Student: A tryptophan stands out among the helices of this site on the flagellar protein FliS, and a 65-residue minibinder is modelled against it.

The target sequence is MSADPRARYLHQRVMTATPGQRVVMLYDRLALDLTRADDALADTVSDVYSAGQHVDHAMQIVAELAGSLRHERGGPADNLASIYYYLLGELTAVRGGATARLAGARDIVGTLRDAWSTAVTSTMAPAAAGAWVG

The starting binder is MLTEKQKEELGIKQYLAILPEPESEEERKEYEEEMKKHAIEFRKELVEEMNKILEKAADIILKVL

Here is the predicted structure of the unmutated complex.
Amino acid sequence: MSADPRARYLHQRVMTATPGQRVVMLYDRLALDLTRADDALADTVSDVYSAGQHVDHAMQIVAELAGSLRHERGGPADNLASIYYYLLGELTAVRGGATARLAGARDIVGTLRDAWSTAVTSTMAPAAAGAWVG
Amino acid sequence: MLTEKQKEELGIKQYLAILPEPESEEERKEYEEEMKKHAIEFRKELVEEMNKILEKAADIILKVL
């Protein structure tokens, strides 16, 4: 059945994480992808092919996060979806050779990661202001 | 709008995106087969959590961006 201990261990870590922790894990991986892309491009011998693979993986994550939003809500959902679509455009441009745009994309991803991590943590912490904890 | 097959494919992709790159095609196939058992539920839980905390996350993001 599962013969590889590493595969079982990593599977169990993902499956035991709360859904909120899984969202943060996706953002952590997205940020890592873009860091690796930047490192590959900044090396003495720029590795465009490796950077492209990392950006492709990042774009897959962004597209899946965007597809998980319920577009019918308006307001905050529309704003977040717009940010995801903007990110996809920037990463597409990076894949097309506009590598200077990678720095801005990384800043946005970092902001998204920090915001989601804060939101996940805040929904689990008691709040003096009476925030509901489910 | 999404078919059950599409939901399964997205759940598998999300699962694989978190894991380190498989070291072989055999390991990749093992991940995919294992995840097929849980793929739709995995995606459903992630989608529900994202939308549950969406307003708080968006509020934080808009203050920074």

Tutor: That is the target's Trp116, which lies against the binder's long second helix. Every structure here is predicted, and every verdict on binding is inferred from those structures, never measured.

Student: In the first trial, how should the binder swap p.Asn51Arg rank against the starting design?

Tutor: Below it in predicted binding. Asn51, on the binder's second helix, hydrogen-bonds to the backbone of target Ser68 and Arg70. The variant has no reliable pose, but a short amide plausibly fits there better than a long, positive side chain beside a target arginine. The start remains the working design.

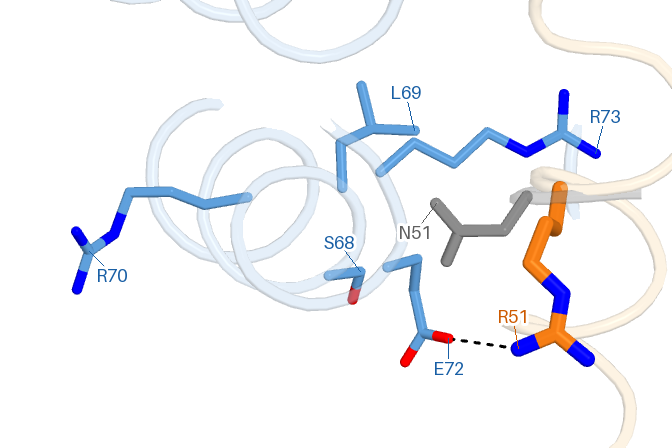
The p.Asn51Arg swap near target Ser68 and Arg70, with the old side chain gray, the new one orange and target residues blue. Here and below, any dashes link polar atoms that lie close in one sampled model; a bond that most other predictions lack is treated as absent in the text.

Student: Does p.Glu49Leu with p.Met50Phe lose affinity?

Tutor: Yes, predicted affinity falls, so both are dropped. Binder Glu49 rests against target Pro19 and Gly20, while binder Met50 nestles among target Val23, Leu65 and Trp116. A rigid ring may fit that hollow less well than flexible methionine, but the variant's placement is uncertain and neither swap is isolated.

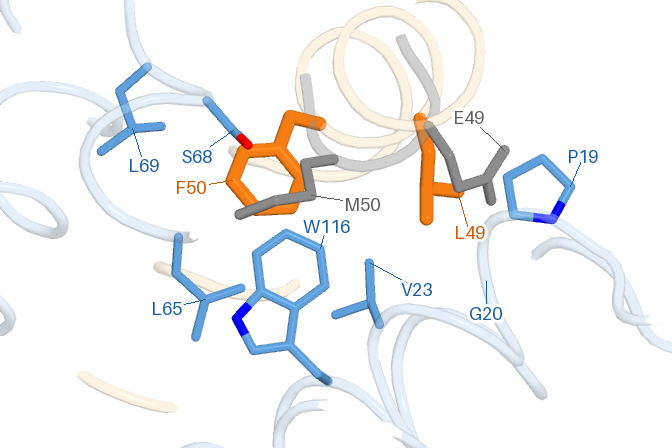
The p.Glu49Leu and p.Met50Phe swaps with target Pro19, Gly20, Val23, Leu65 and Trp116.

Student: Is p.Tyr31Ser with p.Phe42Arg beneficial, detrimental or neutral?

Tutor: Detrimental, as predicted, and not kept. Binder Tyr31 touches target Ala7, and binder Phe42 covers target Val14, Met15 and Arg22. No dependable pose emerges. Losing both rings probably sacrifices nonpolar packing, and the new arginine may repel the target's Arg22.

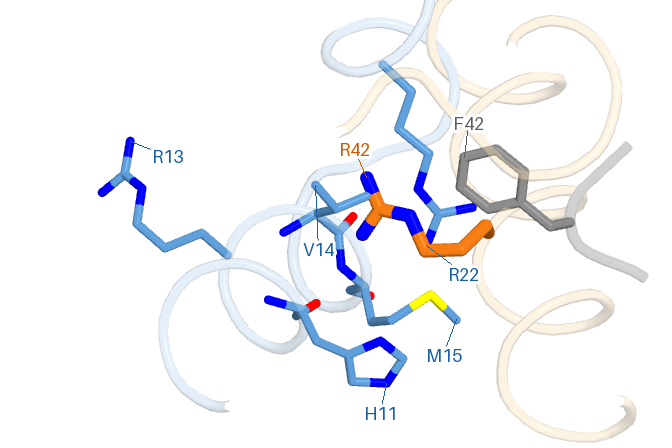
The p.Phe42Arg swap, laid onto the earlier pose, near target Val14, Met15 and Arg22.

Student: Does p.Ala57Ile compromise recognition of the target?

Tutor: No, predicted recognition improves. Alanine meets only target Trp116, whereas isoleucine also reaches target Ala115, so the larger hydrophobic side chain seems to fill spare room. Other contacts come and go, with binder Arg43 gaining a hydrogen bond to the backbone of target Gly67. This becomes the working design.

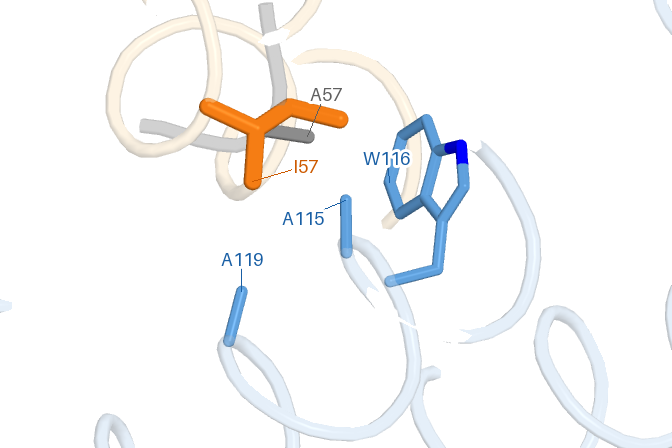
The p.Ala57Ile swap beside target Ala115, Trp116 and Ala119.

Student: Where does p.Glu34Arg rank against that working design?

Tutor: Far below in predicted binding, so it is set aside. Binder Glu34 only grazes target His11, and the arginine variant cannot be placed with confidence. So faint a contact does not explain so large a loss.

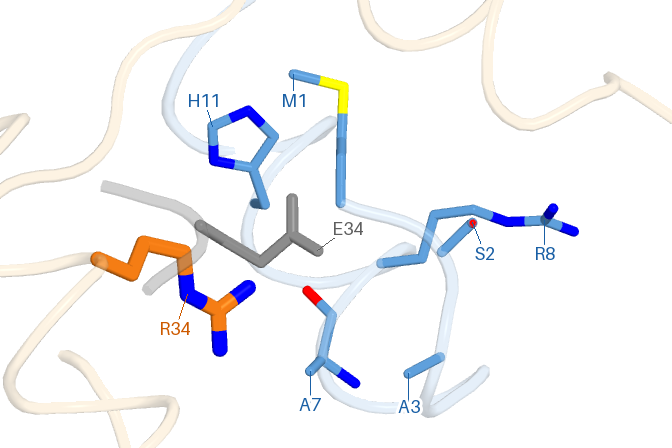
The p.Glu34Arg swap, overlaid on the earlier pose, with target Ala7, Arg8 and His11.

Student: Is affinity lost with p.Ile18Glu and p.Ile61Val?

Tutor: Yes, the computed loss is large, and neither stays. Ile18, on the binder's first helix, sits against target Val14, Met25 and Leu26, while binder Ile61 meets target Asn79 and Leu80. Burying a carboxylate in the greasy first patch could be costly, though the pose is unresolved and the shorter valine may contribute.

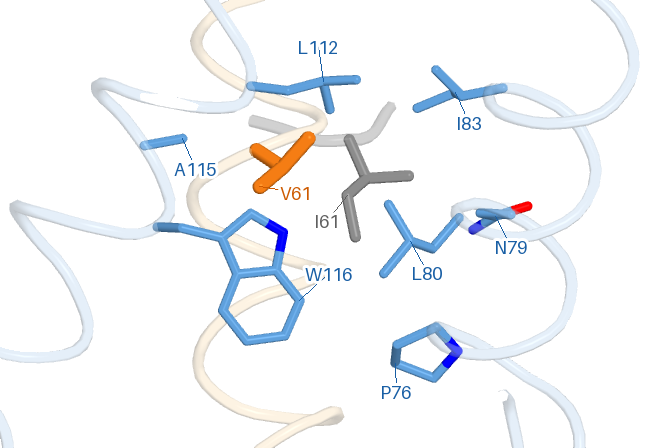
The p.Ile61Val swap near target Asn79, Leu80 and Ile83.

Student: Which label fits p.Ala17Tyr with p.Glu30Arg?

Tutor: Strongly detrimental in the prediction, so both are discarded. Binder Ala17 lightly brushes target residues including Leu26, Ile61 and Glu64, perhaps leaving no room for tyrosine. Binder Glu30 lies near the similarly charged target Asp4, so arginine looks reasonable there, yet the pair yields no trustworthy pose.

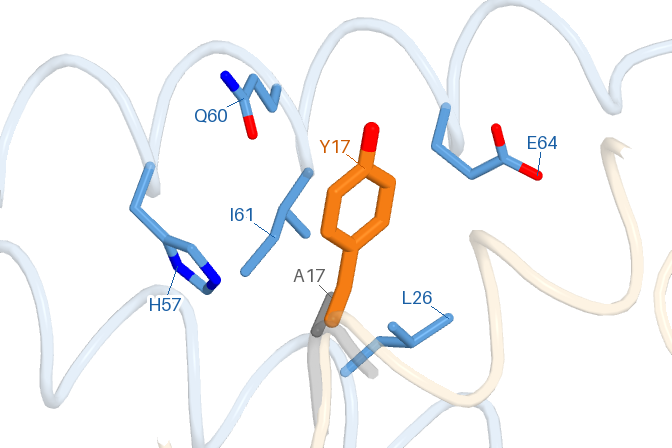
The p.Ala17Tyr swap among target Leu26, His57, Gln60, Ile61 and Glu64.

Student: Does recognition suffer with p.Ile61Ser and p.Leu65Tyr?

Tutor: Yes, it is predicted to, and the working design stands. Near the binder's end, Ile61 leans on target Asn79 and Leu80, and binder Leu65 on target Asn79 and Ile83. Both replacements make only glancing contact, suggesting that this stretch prefers aliphatic side chains.

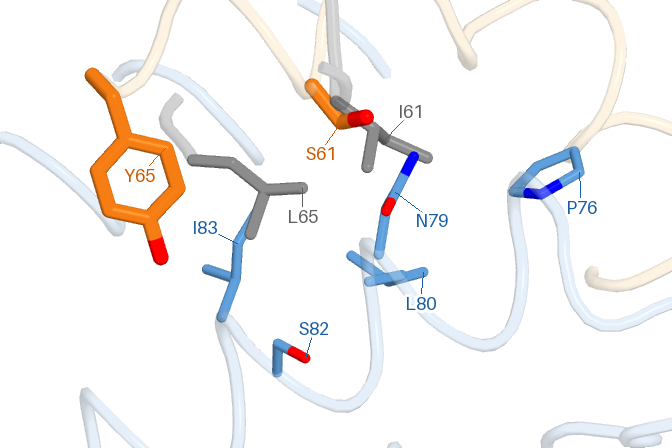
The p.Ile61Ser and p.Leu65Tyr swaps with target Asn79, Leu80 and Ile83.

Student: How does p.Gln14Leu with p.Leu46Phe rank?

Tutor: Far above the working design in predicted binding, and both carry forward. Binder Phe46 keeps leucine's contacts with target Arg22, Val23 and Leu26 and extends to Ser68. Binder Leu14 gives up glutamine's hydrogen bond to that serine and merely skims target Leu26 and Glu64. Fuller packing by the ring is plausible, but the credit belongs to the pair.

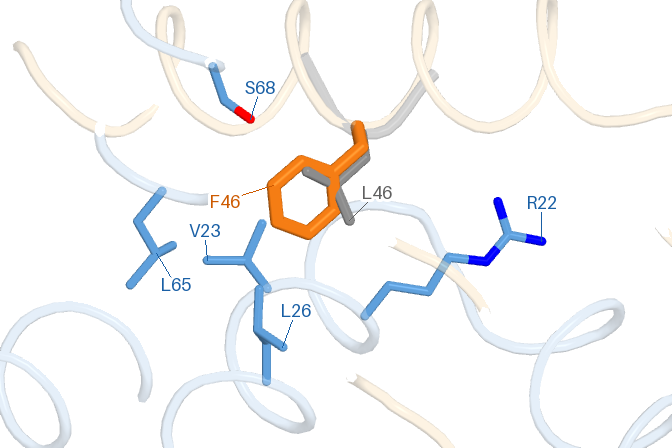
The p.Leu46Phe swap among target Arg22, Val23, Leu26 and Ser68.

Student: Do p.Ile18Gln and p.Pro20Ile cost affinity?

Tutor: Yes, a great deal in the model, so neither is kept. Binder Gln18 hydrogen-bonds to the backbone of target Arg22 but loses isoleucine's contacts with target Val14 and Met25. In the binder's loop, Ile20 keeps target Leu10 and adds Arg6. Binder Tyr15 also lets go of target His11. The new contacts apparently cannot repay those lost.

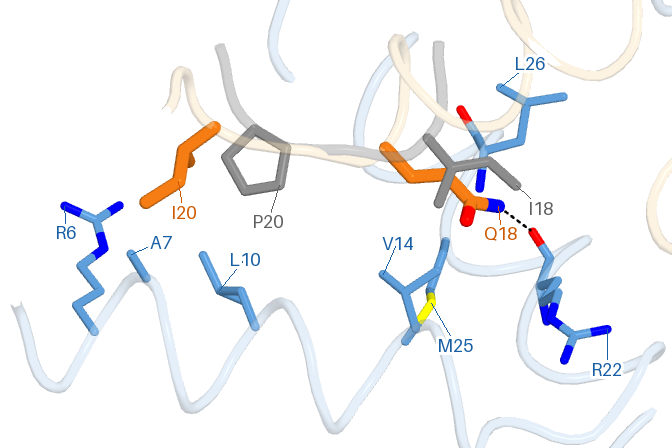
The p.Ile18Gln and p.Pro20Ile swaps with target Arg6, Leu10, Val14, Arg22 and Leu26.

Student: How would you label p.Phe46Leu with p.Val47Ile?

Tutor: Severely detrimental, by prediction, and both are dropped. This removes the newly added ring and enlarges binder Val47, which lies against target Ser68 and Arg70. No convincing pose remains. That fits a role for binder Phe46, although crowding by isoleucine could also matter.

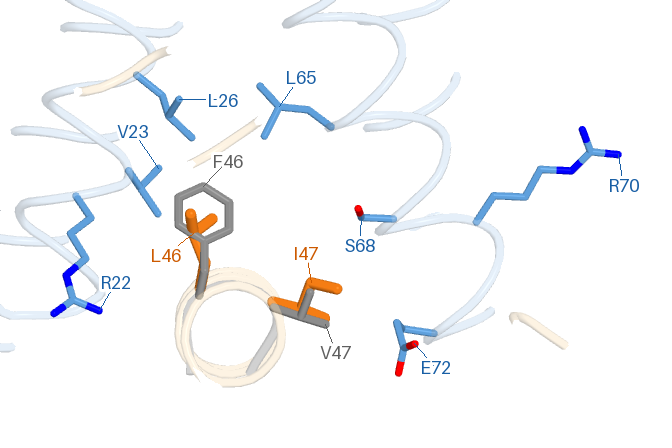
The p.Phe46Leu and p.Val47Ile swaps near target Val23, Leu26, Ser68 and Arg70.

Student: Do p.Tyr31Lys and p.Glu45Asp compromise recognition?

Tutor: Yes, modelled recognition falls sharply, and the pair is rejected. Lysine, like tyrosine, hardly reaches target Ala7. Binder Asp45 still touches target Pro19 but lacks glutamate's salt bridge to target Arg22. This trial alone cannot divide the blame.

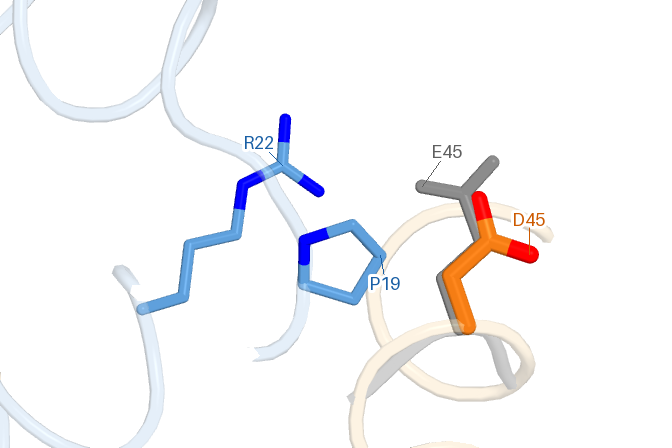
The p.Glu45Asp swap beside target Pro19 and Arg22.

Student: Where should p.Glu26Gln rank?

Tutor: About level in predicted binding, so the working design stays. Binder Glu26 scarcely meets target Ser2, and glutamine makes no lasting contact. The position appears peripheral.

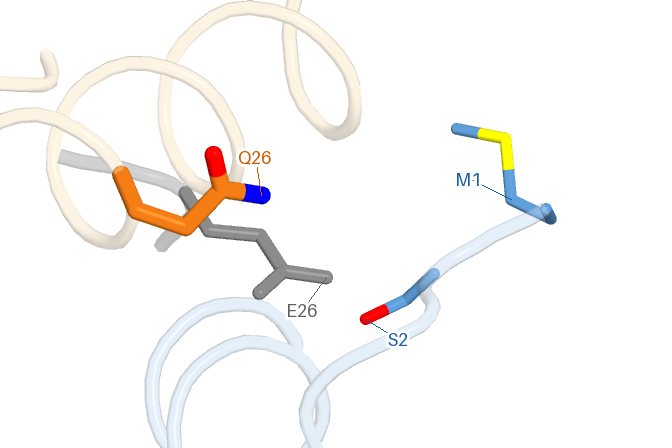
The p.Glu26Gln swap near target Met1 and Ser2.

Student: Does p.Tyr31Phe with p.Ile60Val lose affinity?

Tutor: No, it gains predicted affinity, and both join the working design. Without the hydroxyl, binder Phe31 settles more fully against target Ala7, while binder Val60 preserves the contact with target Ala115. Binder Glu21 and Glu27 gain a backbone hydrogen bond and a salt bridge, respectively, with target Arg6. Closer seating there may help, though neither swap is tested alone.

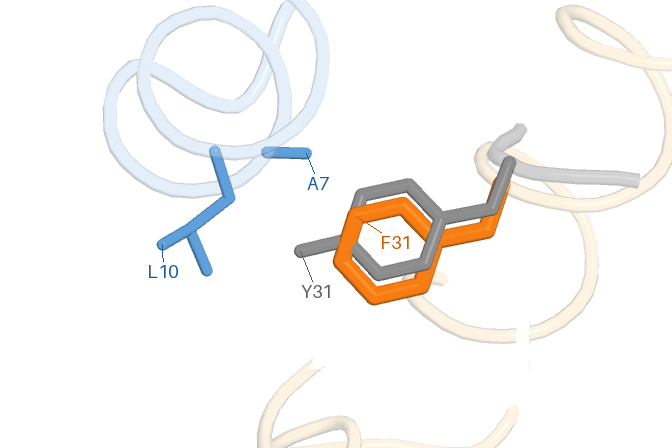
The p.Tyr31Phe swap with target Ala7 and Leu10.

Student: Is p.Glu45Asp by itself beneficial, detrimental or neutral?

Tutor: Neutral in the prediction, and not adopted. The shorter acid again keeps target Pro19 and loses the bridge to target Arg22. That bridge therefore seems dispensable, which casts suspicion on the binder's Lys31 in the earlier pairing.

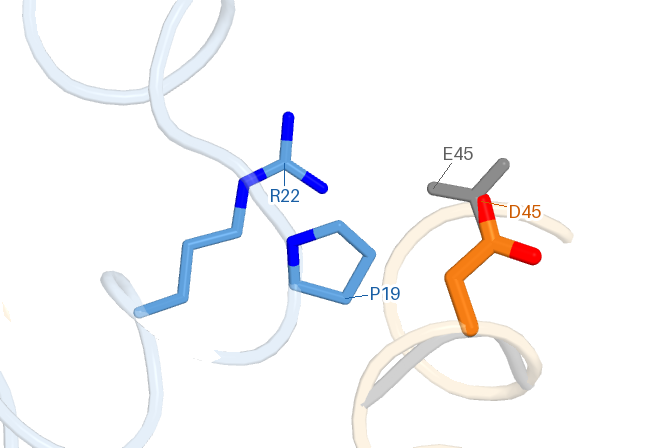
The p.Glu45Asp swap with target Pro19 and Arg22.

Student: Does combining p.Glu34Arg with p.Glu45Asp impair recognition?

Tutor: No, computed recognition improves, and both carry forward. Binder Glu34 touches target His11, while arginine lies along both His11 and the target's Arg8, despite the like charge. Binder Asp45 behaves as before. Arginine alone fares far worse in an earlier design, so its effect seems to depend on the aspartate or on the intervening swaps.

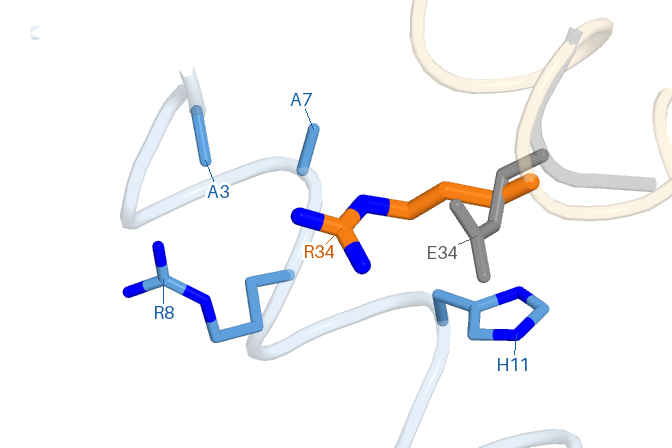
The p.Glu34Arg swap beside target Arg8 and His11.

Student: How does p.Lys13His with p.Leu14Gly rank?

Tutor: Far below the working design in predicted binding, so neither stays. Binder Lys13 forms a salt bridge with target Glu64, whereas histidine touches target Gln60 instead. Glycine keeps leucine's faint contacts but may loosen the binder's first helix. Either effect could matter.

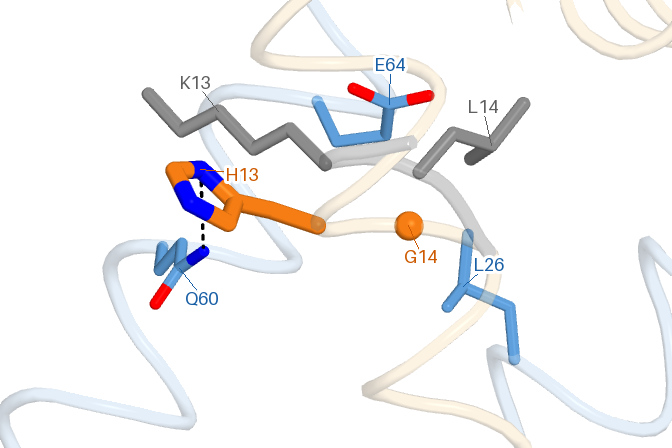
The p.Lys13His and p.Leu14Gly swaps near target Leu26, Gln60 and Glu64.

Student: Is affinity lost with p.Glu27Gln and p.Asn51Gln?

Tutor: Yes, a loss is predicted, and both are dropped. Binder Gln27 trades the salt bridge with target Arg6 for a hydrogen bond to target Asp4. Binder Gln51 bonds to target Glu72 instead of the backbone of Ser68 and Arg70. Asparagine's length may be important, as the arginine trial there also suggests.

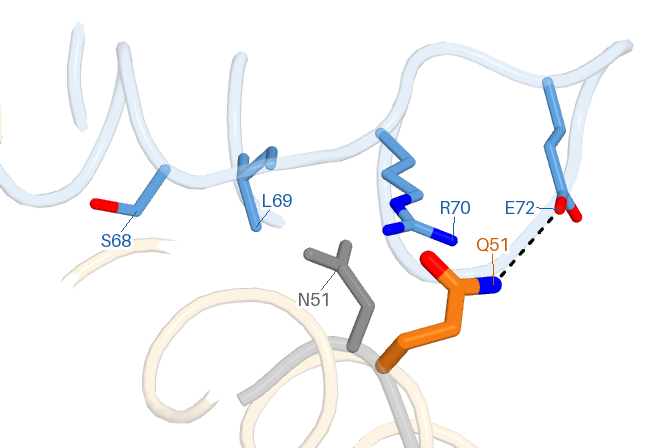
The p.Asn51Gln swap with target Ser68, Leu69, Arg70 and Glu72.

Student: Which design comes out best overall?

Tutor: The one carrying p.Gln14Leu, p.Tyr31Phe, p.Glu34Arg, p.Glu45Asp, p.Leu46Phe, p.Ala57Ile and p.Ile60Val. Its predicted binding is far better than the start's, and its interface is modelled with confidence.

Its sequence is MLTEKQKEELGIKLYLAILPEPESEEERKEFEERMKKHAIEFRKDFVEEMNKILEKIADVILKVL

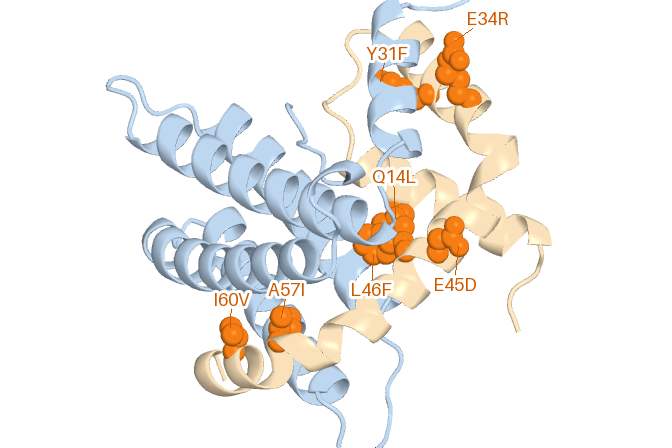
The whole final complex, with the target pale blue, the binder pale orange and side chains that differ from the start as orange spheres.

Student: So what does this target want from a binder?

Tutor: The predictions favor a continuous hydrophobic face along the binder's second helix. That means aromatic rings at Phe31, Phe42 and Phe46, flexible Met50, and aliphatic Ile57 against target Ala115 and Trp116, with the binder's Ile61 and Leu65 extending the strip. On its first helix, nonpolar Ile18 suits the patch around target Leu26.

They also favor a few well-placed polar groups: binder Asn51 on the backbone of target Ser68 and Arg70, binder Lys13 by target Glu64, and binder Glu27 by target Arg6. Binder positions 26 and 45 tolerate conservative swaps, while its Arg34 is favored only in context.

They disfavor polar or charged replacements on the hydrophobic face, longer side chains at binder position 51, and possibly bulk at 17 or glycine at 14. Much of this rests on paired swaps, so the most direct evidence is for the binder's Asn51 and Ile57.